Mutating a minibinder against a bacterial cysteine hydrolase

The target is a bacterial cysteine hydrolase of the isochorismatase family. Its binding site is the edge of a beta sheet, flanked by a helix bearing leucines and by a region of loops with aromatic and charged residues.

Target sequence: MASTGQRLKGRDGTARTALLLIDFINDLDFEHGERLAPQALAAARATAALRARAYEAGVPVIYVNDNFGRWQSRFDQAVRHCRRAGGRGRQIARLLAPRTQDYFVLKPMHSGFYLTSLSLLLEHLGVRRLILTGLLADSCVLFTAHDAYLHRYRITVPPDCVASIEPAHAEQALEHMRRNLKALIKPSTKIQFRGEHGA

Starting minibinder, 88 residues: MKVGKNEVEVVQIGDNILLIAMPAPNMTKEELYETVMKAVEIYIKKNKPKNPESYREAGKEIYRQLRVFQEAGPPIPGRFVAAAPLPN

Backbone model:
Amino acid sequence: MASTGQRLKGRDGTARTALLLIDFINDLDFEHGERLAPQALAAARATAALRARAYEAGVPVIYVNDNFGRWQSRFDQAVRHCRRAGGRGRQIARLLAPRTQDYFVLKPMHSGFYLTSLSLLLEHLGVRRLILTGLLADSCVLFTAHDAYLHRYRITVPPDCVASIEPAHAEQALEHMRRNLKALIKPSTKIQFRGEHGA
Amino acid sequence: MKVGKNEVEVVQIGDNILLIAMPAPNMTKEELYETVMKAVEIYIKKNKPKNPESYREAGKEIYRQLRVFQEAGPPIPGRFVAAAPLPN
């Protein structure tokens, strides 16, 4: 057990990882939602498998989700709307339903860090590495990756766990993150939660 | 800690930030206020800070952040996170 007085760090000195699920709770009821839905569903399936492995490894799972412009309305209404309404996001909301151990951070803008408690939560959890998944690769995921870089987090983005309306836009965003944010672009099936040890 | 049936995570970050993570959207606003402020009082009693009133003020601000999400309805699992400064 880590000594009292230290932040929550890995027991062996390995930097702790968190898995972020960005904007997956989404009704996809917007201008280009029908074109995004198959890609978002594929990303959600890959993310669900990765999340299951994260749970087994004790990796914290953090939902980072906008409130669909409804900051003055209840968050649970938005989740129930996505799950009940027969909308395009229902399967995704079911695949990625939050569990009691998961953290939730609501965001007012694109980046998960902007005007939120995300950085404070990550500090509390002793996290230094982020795996970013979600929608859209070229929007909220990208903006969050930029802020994560500015906050000195190490970033991994599994390309099979993100989606954009146009696949080319996702590819461009991933390359930008690789080049400019030093992000590791690695398929979810190749991500291992065993860290290197300085033992 | 437990406050009633709820698992509440209360953490001081550095010298000047209080963070609370707790279930939120399945409470009335009265239940939310009571849960937050009781968690703060338990924290104060245990840690005996020099300025307990700053923790109560942080708790009230955290309640205001969390009440945006509370409403009667089916529970949604998860720990909703809010944080506030501890004034000097």

All structures and outcomes here are computed from models of the interface, not measured. Each mutant is built on and compared with the template, the best design so far. Mutations are always in the binder, and target residues are identified as such.

The first mutant combines Ile17→Val, Ile76→Arg and Val81→Lys, and comes out far behind in the prediction. In the template, Ile17 touches target Leu120, and loop residue Ile76 meets target Asp76 and Val79. Val81, on the strand that pairs with the target's sheet, nestles against target Tyr103 and Leu121. The mutant cannot be placed reliably. A charge in that greasy spot is a plausible cause, though the three mutations are not separated.

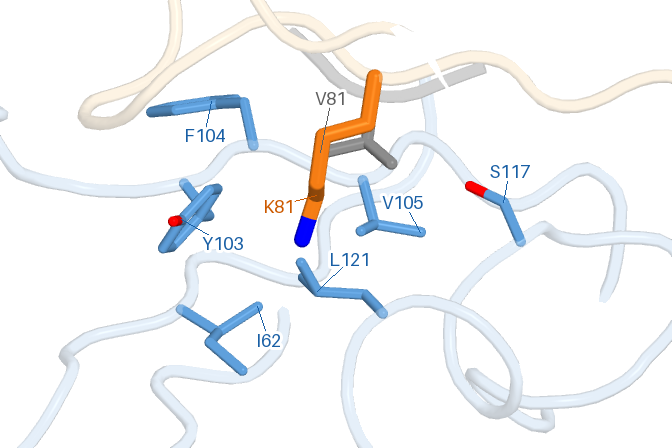
Val81→Lys on the template's pose near target Tyr103 and Leu121, with the old side chain gray, the new one orange and target residues blue. These views use one predicted model apiece and draw its polar contacts as dashes; the text goes by what most predictions agree on, which may be fewer bonds.

Leu19→Met is predicted to make little difference. This strand position rests on target Leu120 and Leu121, and methionine keeps both while reaching target His124. One hydrophobic side chain seems to stand in for another, and the template keeps leucine.

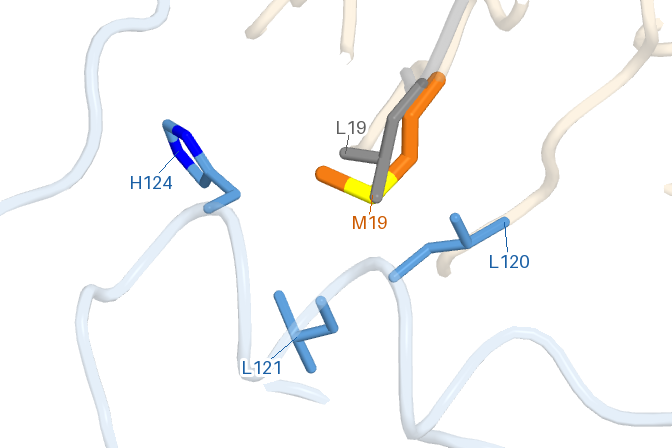
Leu19→Met beside target Leu120, Leu121 and His124.

Together, Glu9→Tyr, Val11→His and Gln70→Trp are predicted to be harmful. Glu9 hydrogen bonds to target Tyr103 and His124, its strand neighbor Val11 leans on the same histidine, and helical Gln70 only grazes target Arg74. The mutant's placement is uncertain, so lost hydrogen bonds and crowding by larger rings are both just possibilities.

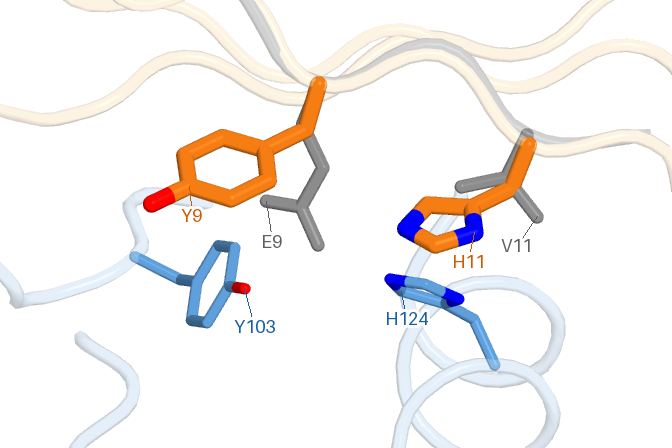
Glu9→Tyr and Val11→His on the template's pose, with target Tyr103 and His124.

Ala83→Leu comes out behind in the prediction. Ala83 lies farther along the pairing strand, lightly brushing target Ser117 and Leu120. With leucine there is no dependable model of the complex, perhaps because the space is too tight for a larger side chain.

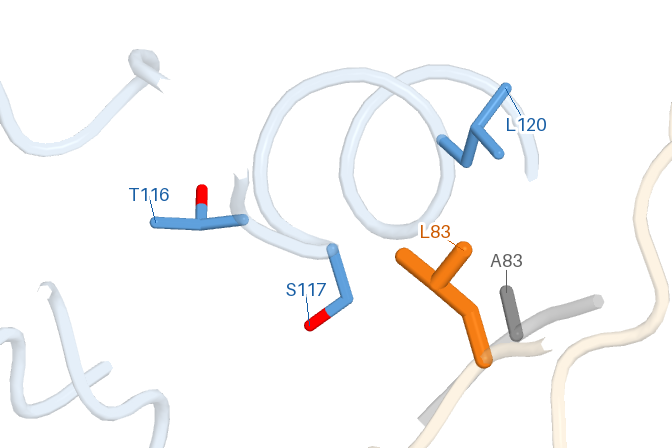
Ala83→Leu near target Thr116, Ser117 and Leu120.

A mutant carrying Glu71→Leu, Pro77→Val and Arg79→Val falls behind in the prediction. Helical Glu71 lies against target Arg74, close to target Asp76, and loop residue Pro77 meets target Arg99 and Thr100. Arg79, on the pairing strand, hydrogen bonds to target Tyr103 and the backbone of target Gln101. With the new arrangement unresolved, this mutant cannot show which change matters.

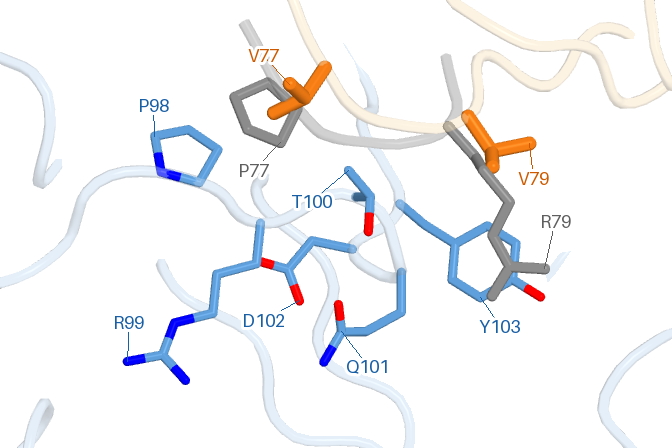
Arg79→Val and Pro77→Val along the target stretch from Pro98 to Tyr103.

Combining Ile13→Phe, Phe69→Ala and Pro77→Val is predicted to be harmful. Strand residue Ile13 contacts target Leu120 and Glu123, while helical Phe69 sits against target Phe75 and Leu106. No clear binding mode emerges. Losing an aromatic contact, loosening the proline loop or crowding position 13 could each contribute.

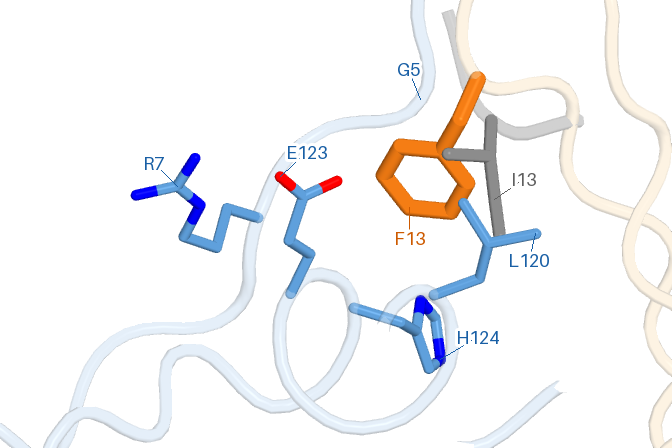
Ile13→Phe near target Leu120, Glu123 and His124.

With Ile17→Tyr, Gly78→Tyr and Arg79→Met, the design comes out behind in the prediction. Gly78 originally skims target Arg99, Thr100 and Asp102. Tyrosine adds bulk there and beside target Leu120, and methionine lacks arginine's hydrogen bond donors. Any of these might explain why the mutant has no trustworthy placement.

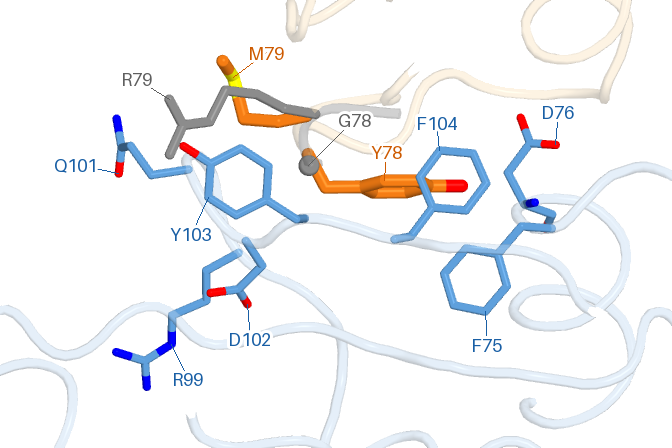
Arg79→Met and Gly78→Tyr with target Arg99, Gln101, Asp102 and Tyr103.

Phe80→Thr is predicted to be harmful. From the pairing strand, Phe80 joins target Phe75 and Phe104 in an aromatic cluster. Threonine generally suits strands but is probably too small to fill this space, and the modelled complex becomes uncertain.

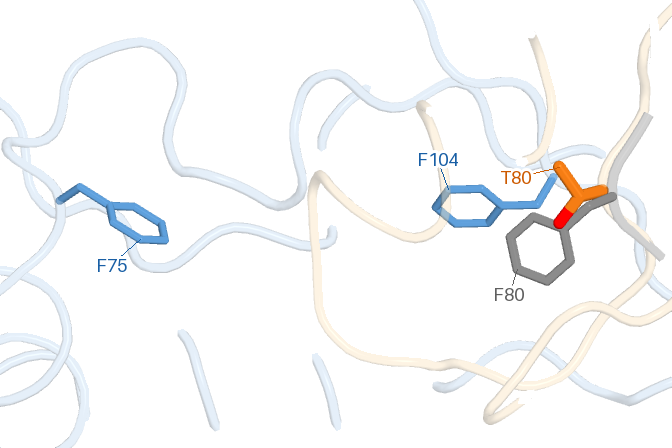
Phe80→Thr beside target Phe75 and Phe104.

Phe80→Gln also lands behind in the prediction, again without a reliable placement. Glutamine is longer than threonine, but its polar amide is a poor partner for the target's phenylalanines. The two results suggest that this position needs a broad hydrophobic surface.

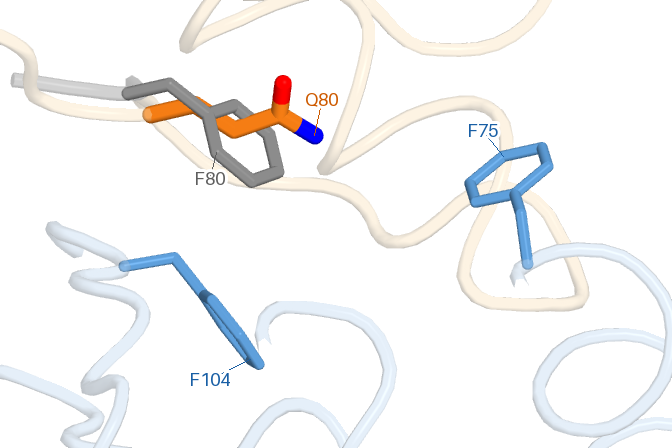
Phe80→Gln beside target Phe75 and Phe104.

Ile13→Glu, Glu71→Ala and Ala82→Gly together come out about level in the prediction. Position 13 trades target Leu120 and Glu123 for target His124, Ala71 makes no lasting contact, and position 82 still just brushes target Ser117. The binder shifts, so that Asn16 and Leu18 replace Ile17 against target Leu120 and Glu9 leaves target Tyr103. Gains and losses may cancel, and the template is unchanged.

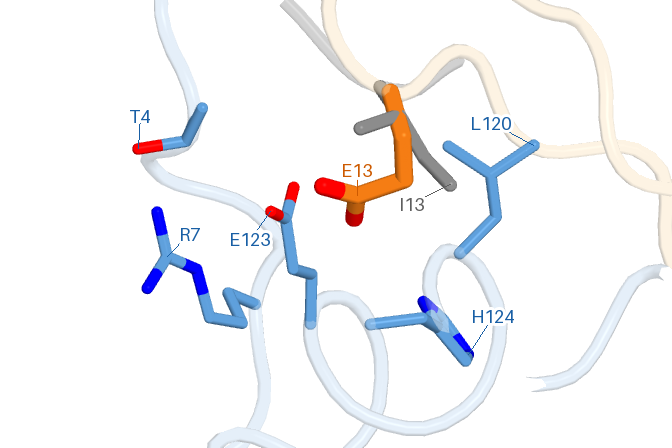
Ile13→Glu near target Leu120, Glu123 and His124.

Arg79→Val on its own is predicted to be harmful. Besides its side-chain bonds, Arg79 pairs its backbone with target Asp102 and Phe104. Valine could in principle keep that pairing, yet the mutant's position is poorly defined, which points to a role for arginine's long, polar side chain.

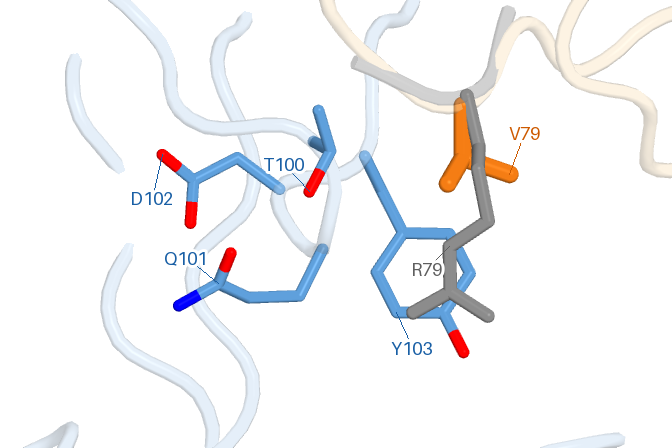
Arg79→Val with target Thr100, Gln101, Asp102 and Tyr103.

Glu71→Leu on its own comes out far ahead in the prediction and enters the template. The glutamate touches target Arg74, but also holds its negative charge near target Asp76. Leucine has no persistent target contact, so relief of repulsion is a likely explanation. Elsewhere, Asn16 and Leu18 replace Ile17 at target Leu120, Ile13 reaches target His124, and Glu9 leaves target Tyr103. The earlier mutants with leucine or alanine here also remove the charge, but their other mutations may mask the benefit.

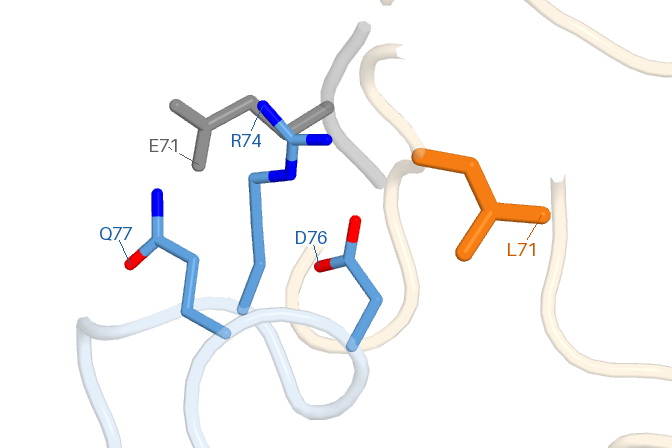
Glu71→Leu near target Arg74, Asp76 and Gln77.

Adding Leu18→His, Gly78→Glu and Ala82→Ser is predicted to be very harmful. Strand residue Leu18 now lies against target Leu120, Leu121 and His124, while Gly78 and Ala82 make only glancing contacts. The mutant cannot be positioned with any certainty. Histidine may suit the leucine patch poorly, and glutamate may be repelled by target Asp102.

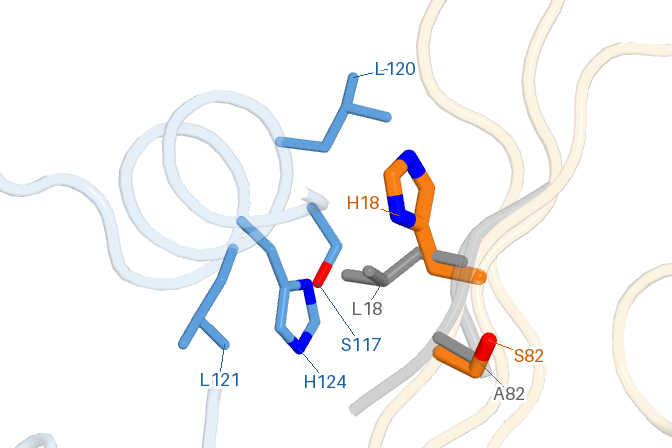
Leu18→His and Ala82→Ser on the template's pose, with target Ser117, Leu120, Leu121 and His124.

Phe69→Ala, Gly73→Tyr and Pro75→Gly put the design far ahead in the prediction, and all three are carried forward. Gly73 has no stable contact, whereas tyrosine reaches from this loop to target Ile25, Asn65, Asp66, Trp71, Phe104 and Leu106, and hydrogen bonds to the backbone of that aspartate. Ala69 gives up target Phe75 and Phe104 but keeps target Leu106, and Gly75 grazes target Arg74 and Phe75. The binder shifts, returning Glu9 to target Tyr103 and Ile17 to target Leu120. A ring with a polar tip suits this mixed pocket, but the smaller residues at 69 and 75 may help it fit, so the credit stays with the set.

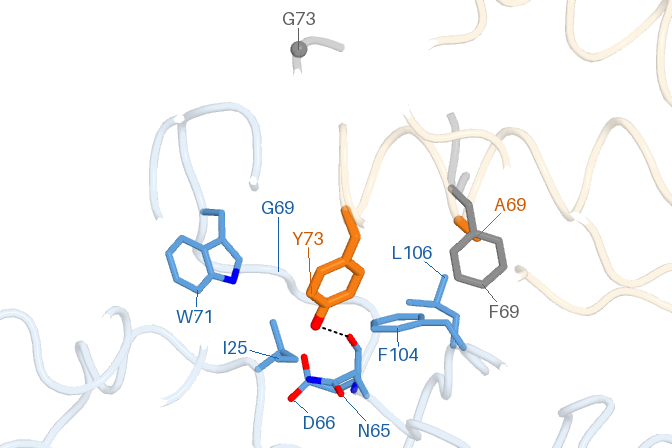
Gly73→Tyr and Phe69→Ala, with the old binder laid onto the new pose, near target Asn65, Asp66, Trp71, Phe104 and Leu106.

Pro77→Asn is predicted to be harmless but brings no gain, so proline stays. In this template it rests on target Phe75 and Pro98, while asparagine only skims target Pro98, Arg99, Thr100 and Phe104. The binder moves, Asn26 loses a hydrogen bond to target Arg74, and Tyr73 leaves target Trp71. The contacts do not explain why this costs so little.

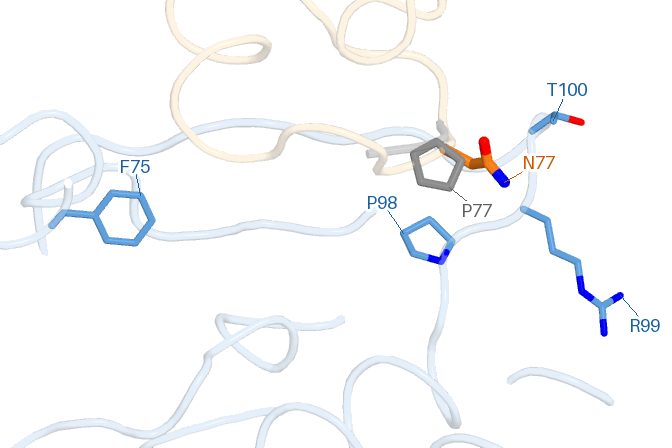
Pro77→Asn with target Phe75, Pro98, Arg99 and Thr100.

Arg79→Ile comes out behind in the prediction. Isoleucine preserves the backbone pairing with target Asp102 and Phe104 and still touches target Gln101 and Tyr103, but loses the hydrogen bond to that glutamine's backbone. The binder also shifts, parting Glu9 from target Tyr103. As with valine, a strand-friendly hydrophobic residue seems unable to replace arginine's polar reach.

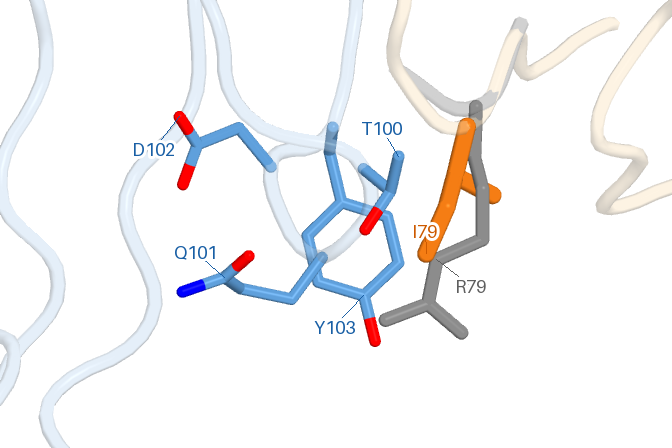
Arg79→Ile with target Thr100, Gln101, Asp102 and Tyr103.

Ile17→Lys is predicted to be helpful and is kept. Both side chains contact target Leu120, lysine presumably through its hydrocarbon stem. Its charged tip may suit a partly exposed strand position, but the unchanged contact does not account for the gain.

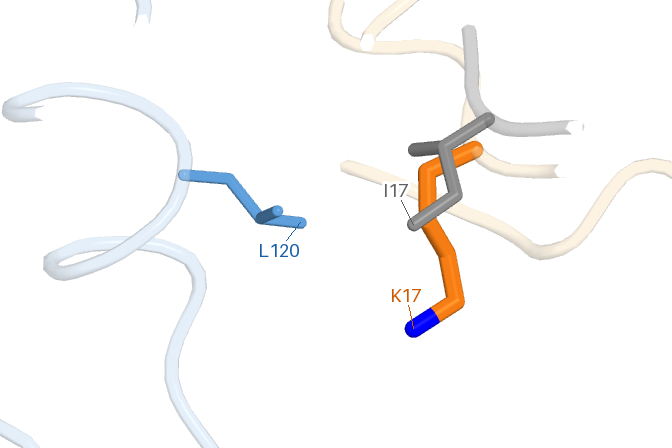
Ile17→Lys beside target Leu120.

The best design overall carries Ile17→Lys, Phe69→Ala, Glu71→Leu, Gly73→Tyr and Pro75→Gly. It comes out far ahead of the start in the prediction, with a confidently modelled interface.

Final sequence: MKVGKNEVEVVQIGDNKLLIAMPAPNMTKEELYETVMKAVEIYIKKNKPKNPESYREAGKEIYRQLRVAQLAYPGIPGRFVAAAPLPN

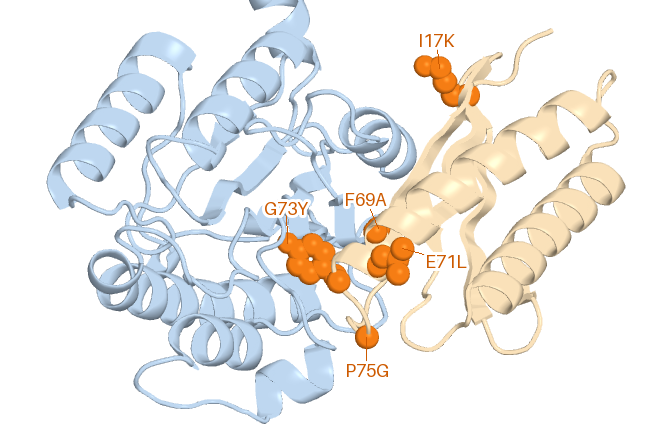
The final complex, with the target pale blue, the binder pale orange and side chains that differ from the start as orange spheres.

Against this target, the predictions favor a binder strand whose backbone pairs with target Asp102 and Phe104. On that strand they favor arginine at 79 for its hydrogen bonds, phenylalanine at 80 against target Phe104, and probably a compact hydrophobic residue at 81. The target's Leu120 and Leu121 accept leucine or methionine at binder position 19, with lysine preferred to isoleucine at 17, and the best design retains Glu9 bonded to target Tyr103 and His124. On the other flank, the predictions favor Tyr73 in the pocket by target Asn65 and Trp71, accompanied by small residues at 69 and 75.

They argue against a negative charge at binder position 71 near target Asp76, polar replacements for Phe80, branched hydrophobic residues at 79 and added bulk at 83. Less certainly, since the evidence comes from combined mutations, they also disfavor charged or polar side chains at 81 and 18, where the binder meets the target's leucines.